The target is a DUF2267 domain-containing protein from Streptomycetaceae.

Target sequence: MTISREDFLARVVERGEYRGDAEADHAARVVLALLGEHLVGGERAELAESLPETYASLLRDARPTGEALTAERFVEAVVGWIDGATPATAQWDIGAVLSTLADLAPDELIGRVLDQLPDGYDLLFGHPLPA

Starting nanobody (VHH), numbered sequentially along the chain: QVQLVESGGGLVQAGDSLRLSCAASGLTFSYVDMGWFRQAPGREREFVASIYALGGSTYGTDSVKGRFAISRDNAKNTMYLQMNSLKPEDTAVYYCAAEVVETRYDVKYYWGQGTQVTVSS

Folding the sequences together gives this model.
Amino acid sequence: MTISREDFLARVVERGEYRGDAEADHAARVVLALLGEHLVGGERAELAESLPETYASLLRDARPTGEALTAERFVEAVVGWIDGATPATAQWDIGAVLSTLADLAPDELIGRVLDQLPDGYDLLFGHPLPA
Amino acid sequence: QVQLVESGGGLVQAGDSLRLSCAASGLTFSYVDMGWFRQAPGREREFVASIYALGGSTYGTDSVKGRFAISRDNAKNTMYLQMNSLKPEDTAVYYCAAEVVETRYDVKYYWGQGTQVTVSS
């Protein structure tokens, strides 16, 4: 809830090893807006409380489609919004953003979010970073 | 160090089946897209089948469609190629491949050393 925009973005930059803020900011906006389209109920609003307003509004204001994409289709959707992306780099971007969100949000909330989503999203919330 | 080790090759007769295995180490297997390629003597290496880590979607080249099935077992860090109704033209060295994102800007392919499959008439 209280993390600043600058601090959140810095964590995404670090996690995804981006060369600059612009790529990290774009990835964060794409991923969070798409995630918001696939969440319903109170969990979406609760997740938004872990984010600075710039990014929280993307979750909160998303218009749910009524059908959540499979994890694979979610990756493909991200590819469509990032110039030059491949499924592999899109999955990397998703992990950088969603693992940062998972670190900031309560563990039990992330569990409830994952229960709402199709199988495979647990991989999208976990970035394969070395310990 | 990423390592891919194929096994399960051998000499069989046309119509027989074989199951190839690819054991992977030095990577986070559940995050890695994998594939099988083959190379017959005097020919270029050609794609056979692939399997995505996320969702498990599979693709296979037309000449093996319906006969070969690719699968993965994340608990064992192993990918498989089930080869049914083998034909002499399937004779080749079969290679395991992994697509690994090294950095956001650097995607690398890793290869095993290959396993020989020979199909006699």

All structures here are computed rather than measured, as is every verdict on whether a change strengthens, weakens or preserves binding.

## Variant 1

With S30A, Y31H and Y105L, predicted binding falls sharply. In the parent, the binder's Tyr31 in CDR1 lies against target Leu123, Gly126 and Pro128 and hydrogen-bonds to the Leu123 backbone, which binder Ser30 only grazes. Tyr105 in CDR3 hydrogen-bonds to target Glu23 and the Arg19 backbone. Histidine is shorter than tyrosine and leucine has no hydroxyl, so both anchors may suffer, but the variant has no reliable pose to show how.

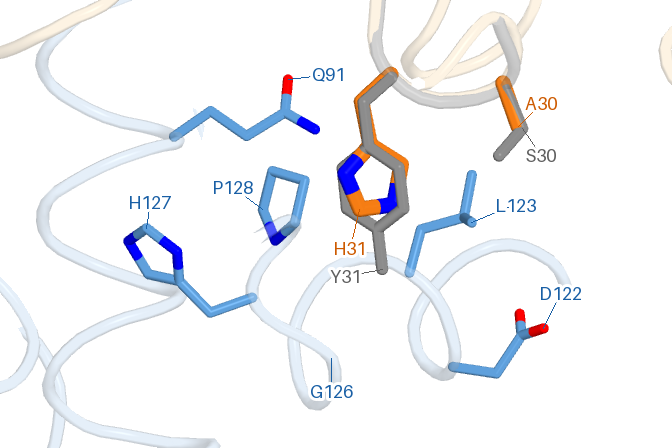
Y31H and S30A laid onto the parent's pose near target Leu123 and Pro128, with old side chains gray, new ones orange and target residues blue. In every panel, a dashed line is a polar contact in that particular model; the text goes by what most predictions agree on, which may be fewer bonds.

## Variant 2

The CDR3 replacements E102R and R104P are predicted to strengthen binding. Binder Pro104 keeps Arg104's contact with target Tyr18 and Trp92, but gives up Thr89 and a salt bridge to Asp93. Arg102 only brushes target Glu17 and Trp92, while binder Thr103 gains contact with Glu17 and Tyr31 a hydrogen bond to the His127 backbone. Proline may suit the aromatic patch and stiffen the loop, although neither replacement is tested alone. This variant becomes the parent.

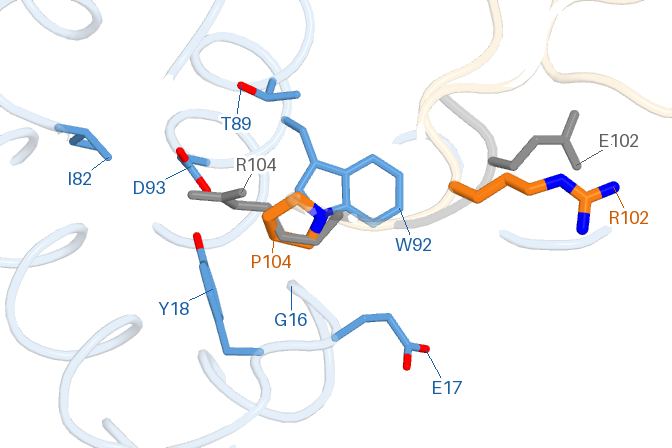
R104P and E102R beside target Glu17, Tyr18, Trp92 and Asp93.

## Variant 3

With G55F, P104A and Y105D, the binder is expected to bind much less tightly. No dependable pose emerges. The replacements strip the rings from binder Pro104 and Tyr105, both of which rest on target Tyr18, and may bring an aspartate near the like-charged Glu23. Phenylalanine also adds bulk in CDR2, where Gly55 skims target Glu72. Any of these could contribute.

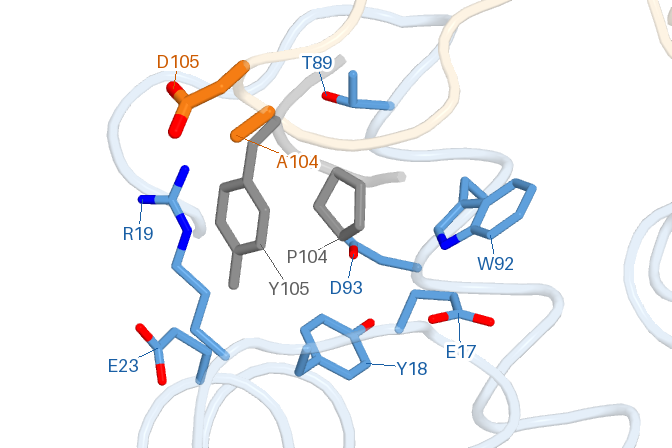
P104A and Y105D laid onto the parent's pose near target Tyr18, Arg19, Glu23 and Trp92.

## Variant 4

Computed binding drops steeply with Y31D and V107Q. The parent's Tyr31 spans target Leu123 and Gly126 through Pro128, hydrogen-bonding to the backbone, whereas Val107 in CDR3 has only marginal contact with target Thr89. A short, charged aspartate probably cannot match the tyrosine's reach, but the paired changes and an uncertain pose leave the cause open.

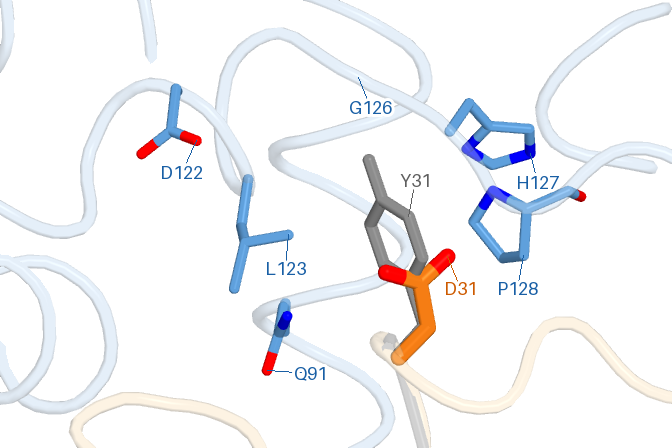
Y31D laid onto the parent's pose near target Leu123, His127 and Pro128.

## Variant 5

L54W is predicted to weaken binding greatly. The binder's Leu54 in CDR2 sits in a largely nonpolar site formed by target Ala71, Glu72, Val75, Gln91, Gly120, Leu123 and Leu124. Tryptophan is also hydrophobic but much larger, and the variant cannot be placed with confidence. In this parent, the extra bulk may be hard to accommodate.

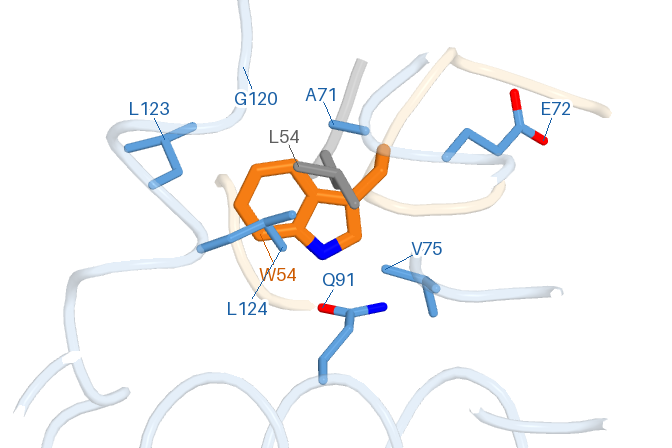
L54W among target Ala71, Glu72, Val75, Leu123 and Leu124.

## Variant 6

With D33Y and T103N, the binder is expected to bind less tightly. Binder Asp33 in CDR1 has no lasting target contact, while Tyr33 reaches Pro87. Asn103 meets target Glu17 as threonine does. Binder Tyr52 gains contact with Glu72 and Pro87, and Glu99 hydrogen-bonds to Thr86. However, binder Tyr31 loses its packing against Leu123 and Pro128, and Thr28 its hydrogen bond to the Leu129 backbone. These CDR1 losses may outweigh the gains.

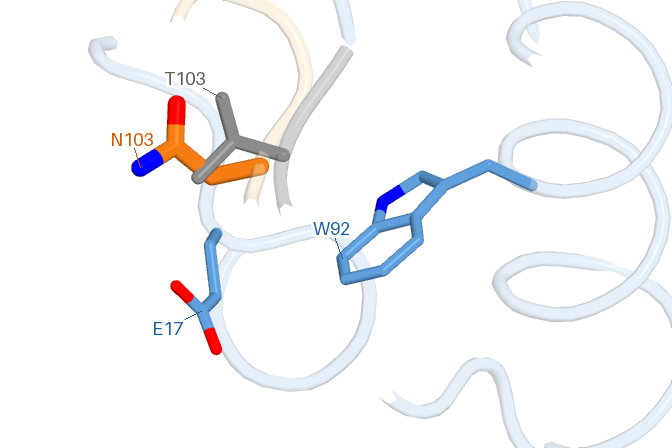
T103N beside target Glu17 and Trp92.

## Variant 7

With D33Y alone, predicted binding declines sharply. No trustworthy pose results, so putting a large ring in place of the binder's unengaged aspartate does not help this parent. The contacts do not explain why the loss is milder when T103N accompanies it.

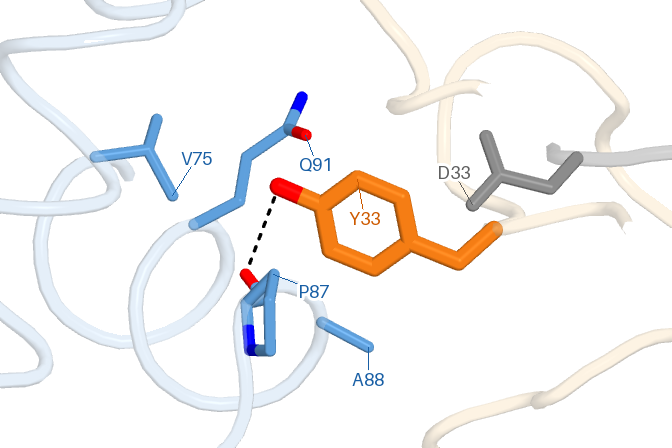
D33Y near target Val75, Pro87, Ala88 and Gln91.

## Variant 8

Together, Y31R, D33Y and L54W are predicted to strengthen binding greatly. Binder Arg31 leaves the tyrosine's site around target Leu123 for the end of the chain, lying against Leu129 and hydrogen-bonding to the Pro130 backbone. Binder Thr28 shifts its hydrogen bonding from Leu129 to Ala131, and Thr103 loosens from Glu17. Tyr33 covers target Pro87 and Ala88. Trp54 keeps the leucine's neighbors and adds a hydrogen bond to Glu72, as an indole NH can.

D33Y and L54W are each unfavorable alone, so their effect depends on context. Long, flexible Arg31 may make room for the larger rings by moving away, but it is never tested alone. All three replacements are carried forward.

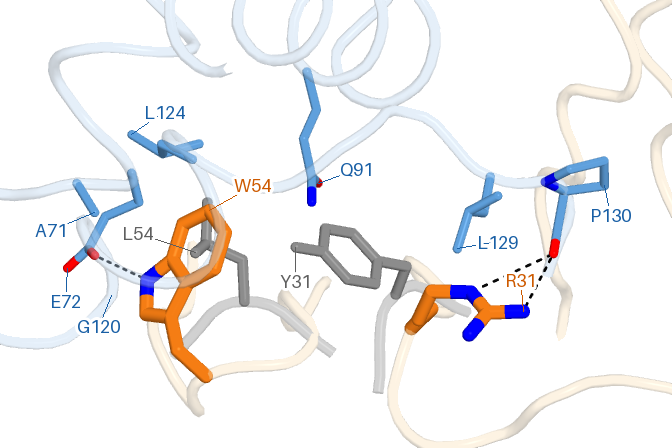
L54W and Y31R with target Glu72, Leu124, Leu129 and Pro130.

## Variant 9

With Y52L and E99I, the binder is expected to bind far less tightly. In the parent, Tyr52 in CDR2 contacts target Glu72, Val75 and Pro87, while Glu99 in CDR3 hydrogen-bonds to Thr86 and touches Ala88. Leucine offers less surface, and isoleucine's side chain cannot hydrogen-bond. Either loss could matter, and the pose is too uncertain to tell.

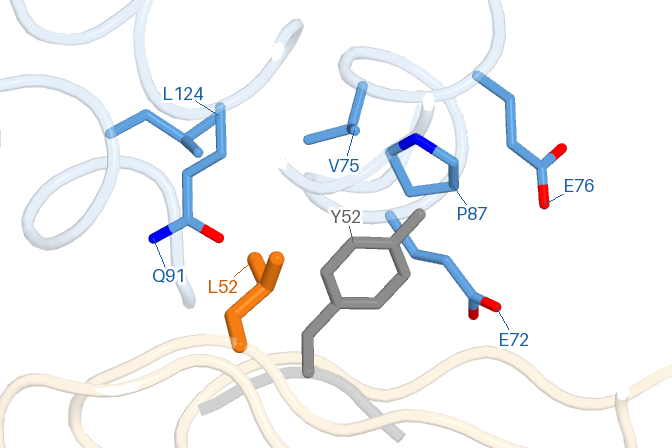
Y52L near target Glu72, Val75 and Pro87.

## Variant 10

Computed binding goes down steeply with V32I, Y52F and W54F. Each new side chain keeps its predecessor's neighbors, including target Ala131 for binder Ile32. What disappears is hydrogen bonding: from binder position 54 to Glu72, from Thr28 to the Ala131 backbone and from Arg31 to the Pro130 backbone. This suggests that nonpolar contact alone is insufficient, though no single replacement can be blamed.

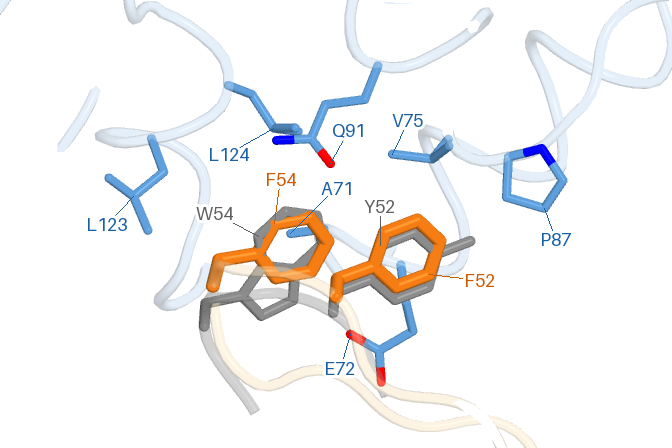
W54F and Y52F beside target Glu72, Val75, Pro87 and Leu124.

## Variant 11

T28L, Y33M and Y109F are predicted to weaken binding substantially. The parent's Thr28 in CDR1 hydrogen-bonds to target Ala131, Tyr33 rests on Pro87 and Ala88, and Tyr109 in CDR3 just reaches Thr86. Each replacement removes a hydroxyl, and methionine also gives up a ring that plausibly suits proline. Without a credible pose, these explanations remain tentative.

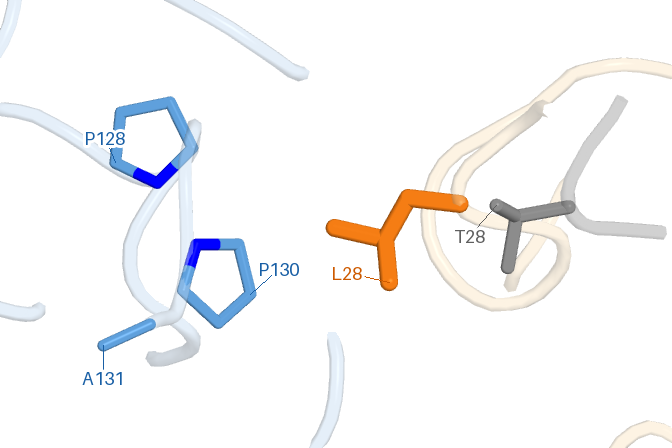
T28L near target Pro128, Pro130 and Ala131.

## Variant 12

With R102Y, the binder is expected to bind more tightly. Binder Arg102 makes only glancing contact with target Glu17, Trp92 and Pro130, whereas Tyr102 settles against Pro130. Aromatic faces pair well with proline rings, which may explain the gain. Binder Arg31 also picks up contact with Ala131, although Thr28 loses its hydrogen bonds there. This variant becomes the parent.

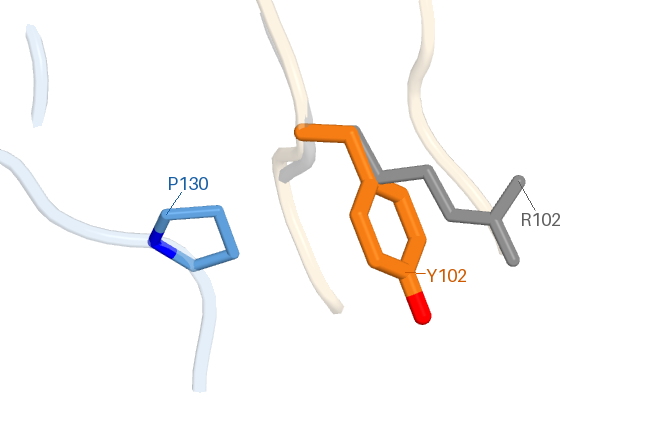
R102Y beside target Pro130.

## Variant 13

Predicted binding falls sharply with S57I and T103Y. The parent's Ser57 in CDR2 lightly touches target Glu72, and Thr103 does the same at Glu17 and Trp92. Larger side chains might crowd these margins, but no convincing pose is available to confirm it.

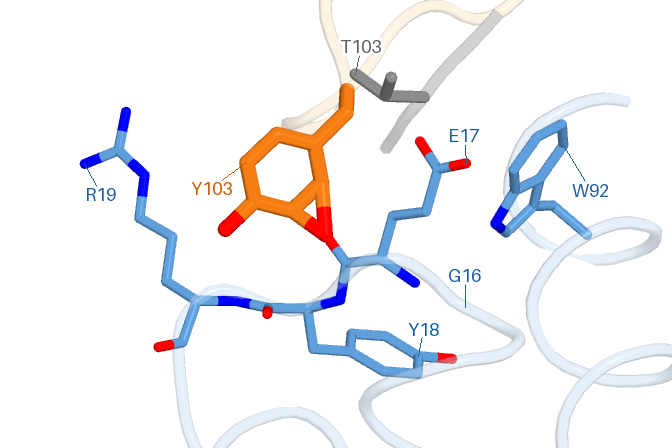
T103Y near target Glu17, Tyr18 and Trp92.

## Variant 14

A53G and Y102E are predicted to weaken binding greatly, leaving the pose unresolved. Glutamate removes the binder's ring from target Pro130 and restores the starting residue, with its negative charge. Glycine removes Ala53's faint contact with target Leu123 and may loosen CDR2 beside Trp54. Their effects cannot be separated.

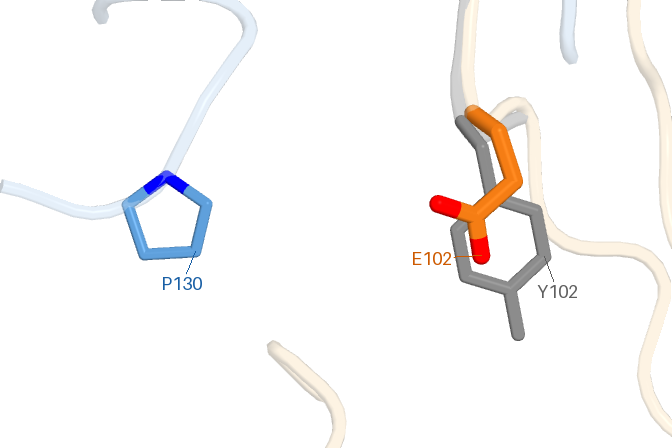
Y102E beside target Pro130.

## Variant 15

With Y52R, G56I and Y102N, the binder is expected to bind much less tightly. It loses the rings that meet target Val75 and Pro87 at position 52 and Pro130 at position 102, and gains bulk where Gly56 skirts Glu72. Arginine could in principle pair with that glutamate, but no reliable pose supports this.

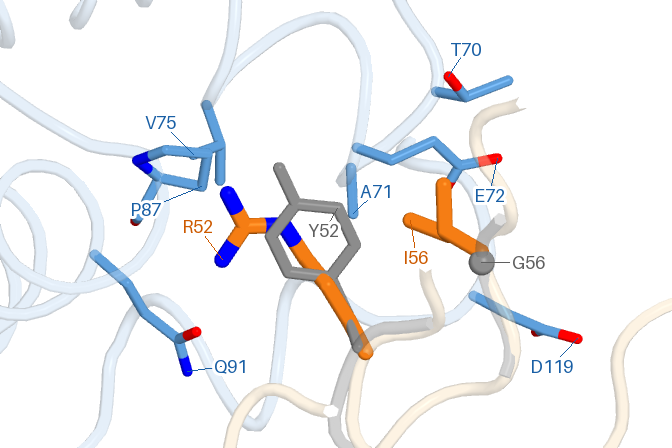
Y52R and G56I laid onto the parent's pose near target Glu72, Val75 and Pro87.

## What the predictions favor

The best design is variant 12, which carries Y31R, D33Y, L54W, E102Y and R104P and is predicted to bind far more tightly than the starting nanobody, with a confidently modelled interface.

Final sequence: QVQLVESGGGLVQAGDSLRLSCAASGLTFSRVYMGWFRQAPGREREFVASIYAWGGSTYGTDSVKGRFAISRDNAKNTMYLQMNSLKPEDTAVYYCAAEVVYTPYDVKYYWGQGTQVTVSS

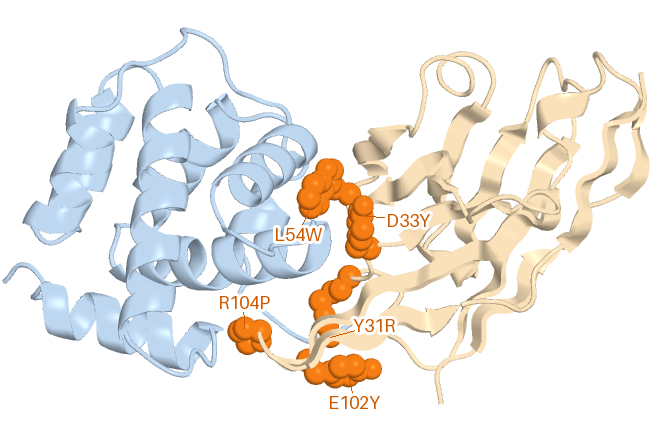
The final complex, with the target pale blue, the binder pale orange and side chains that differ from the start as orange spheres.

At the target's helical site around Val75 and Leu124, the predictions favor binder Trp54, a large ring that also hydrogen-bonds to Glu72. They favor it together with Arg31, which reaches the target's tail, and Tyr33 against Pro87. Introduced alone, either ring is unfavorable.

The tail suits an aromatic residue at binder position 102, against Pro130, the one gain traced to a single replacement. Binder Thr28, Val32 and Val100 flank target Ala131. Around target Tyr18 and Trp92, the favored design has compact, nonpolar Val101 and Pro104, and manages without the Asp93 salt bridge. It retains Tyr52 against Val75 and Pro87, Glu99 bonded to Thr86, and Tyr105 bonded to Glu23 and the Arg19 backbone.

The predictions disfavor removing rings or hydrogen-bonding groups at binder positions 52, 54, 99, 102 and 105, and adding bulk at 55 to 57 or 103. These cautions come from combined replacements, so they are less certain for any one position.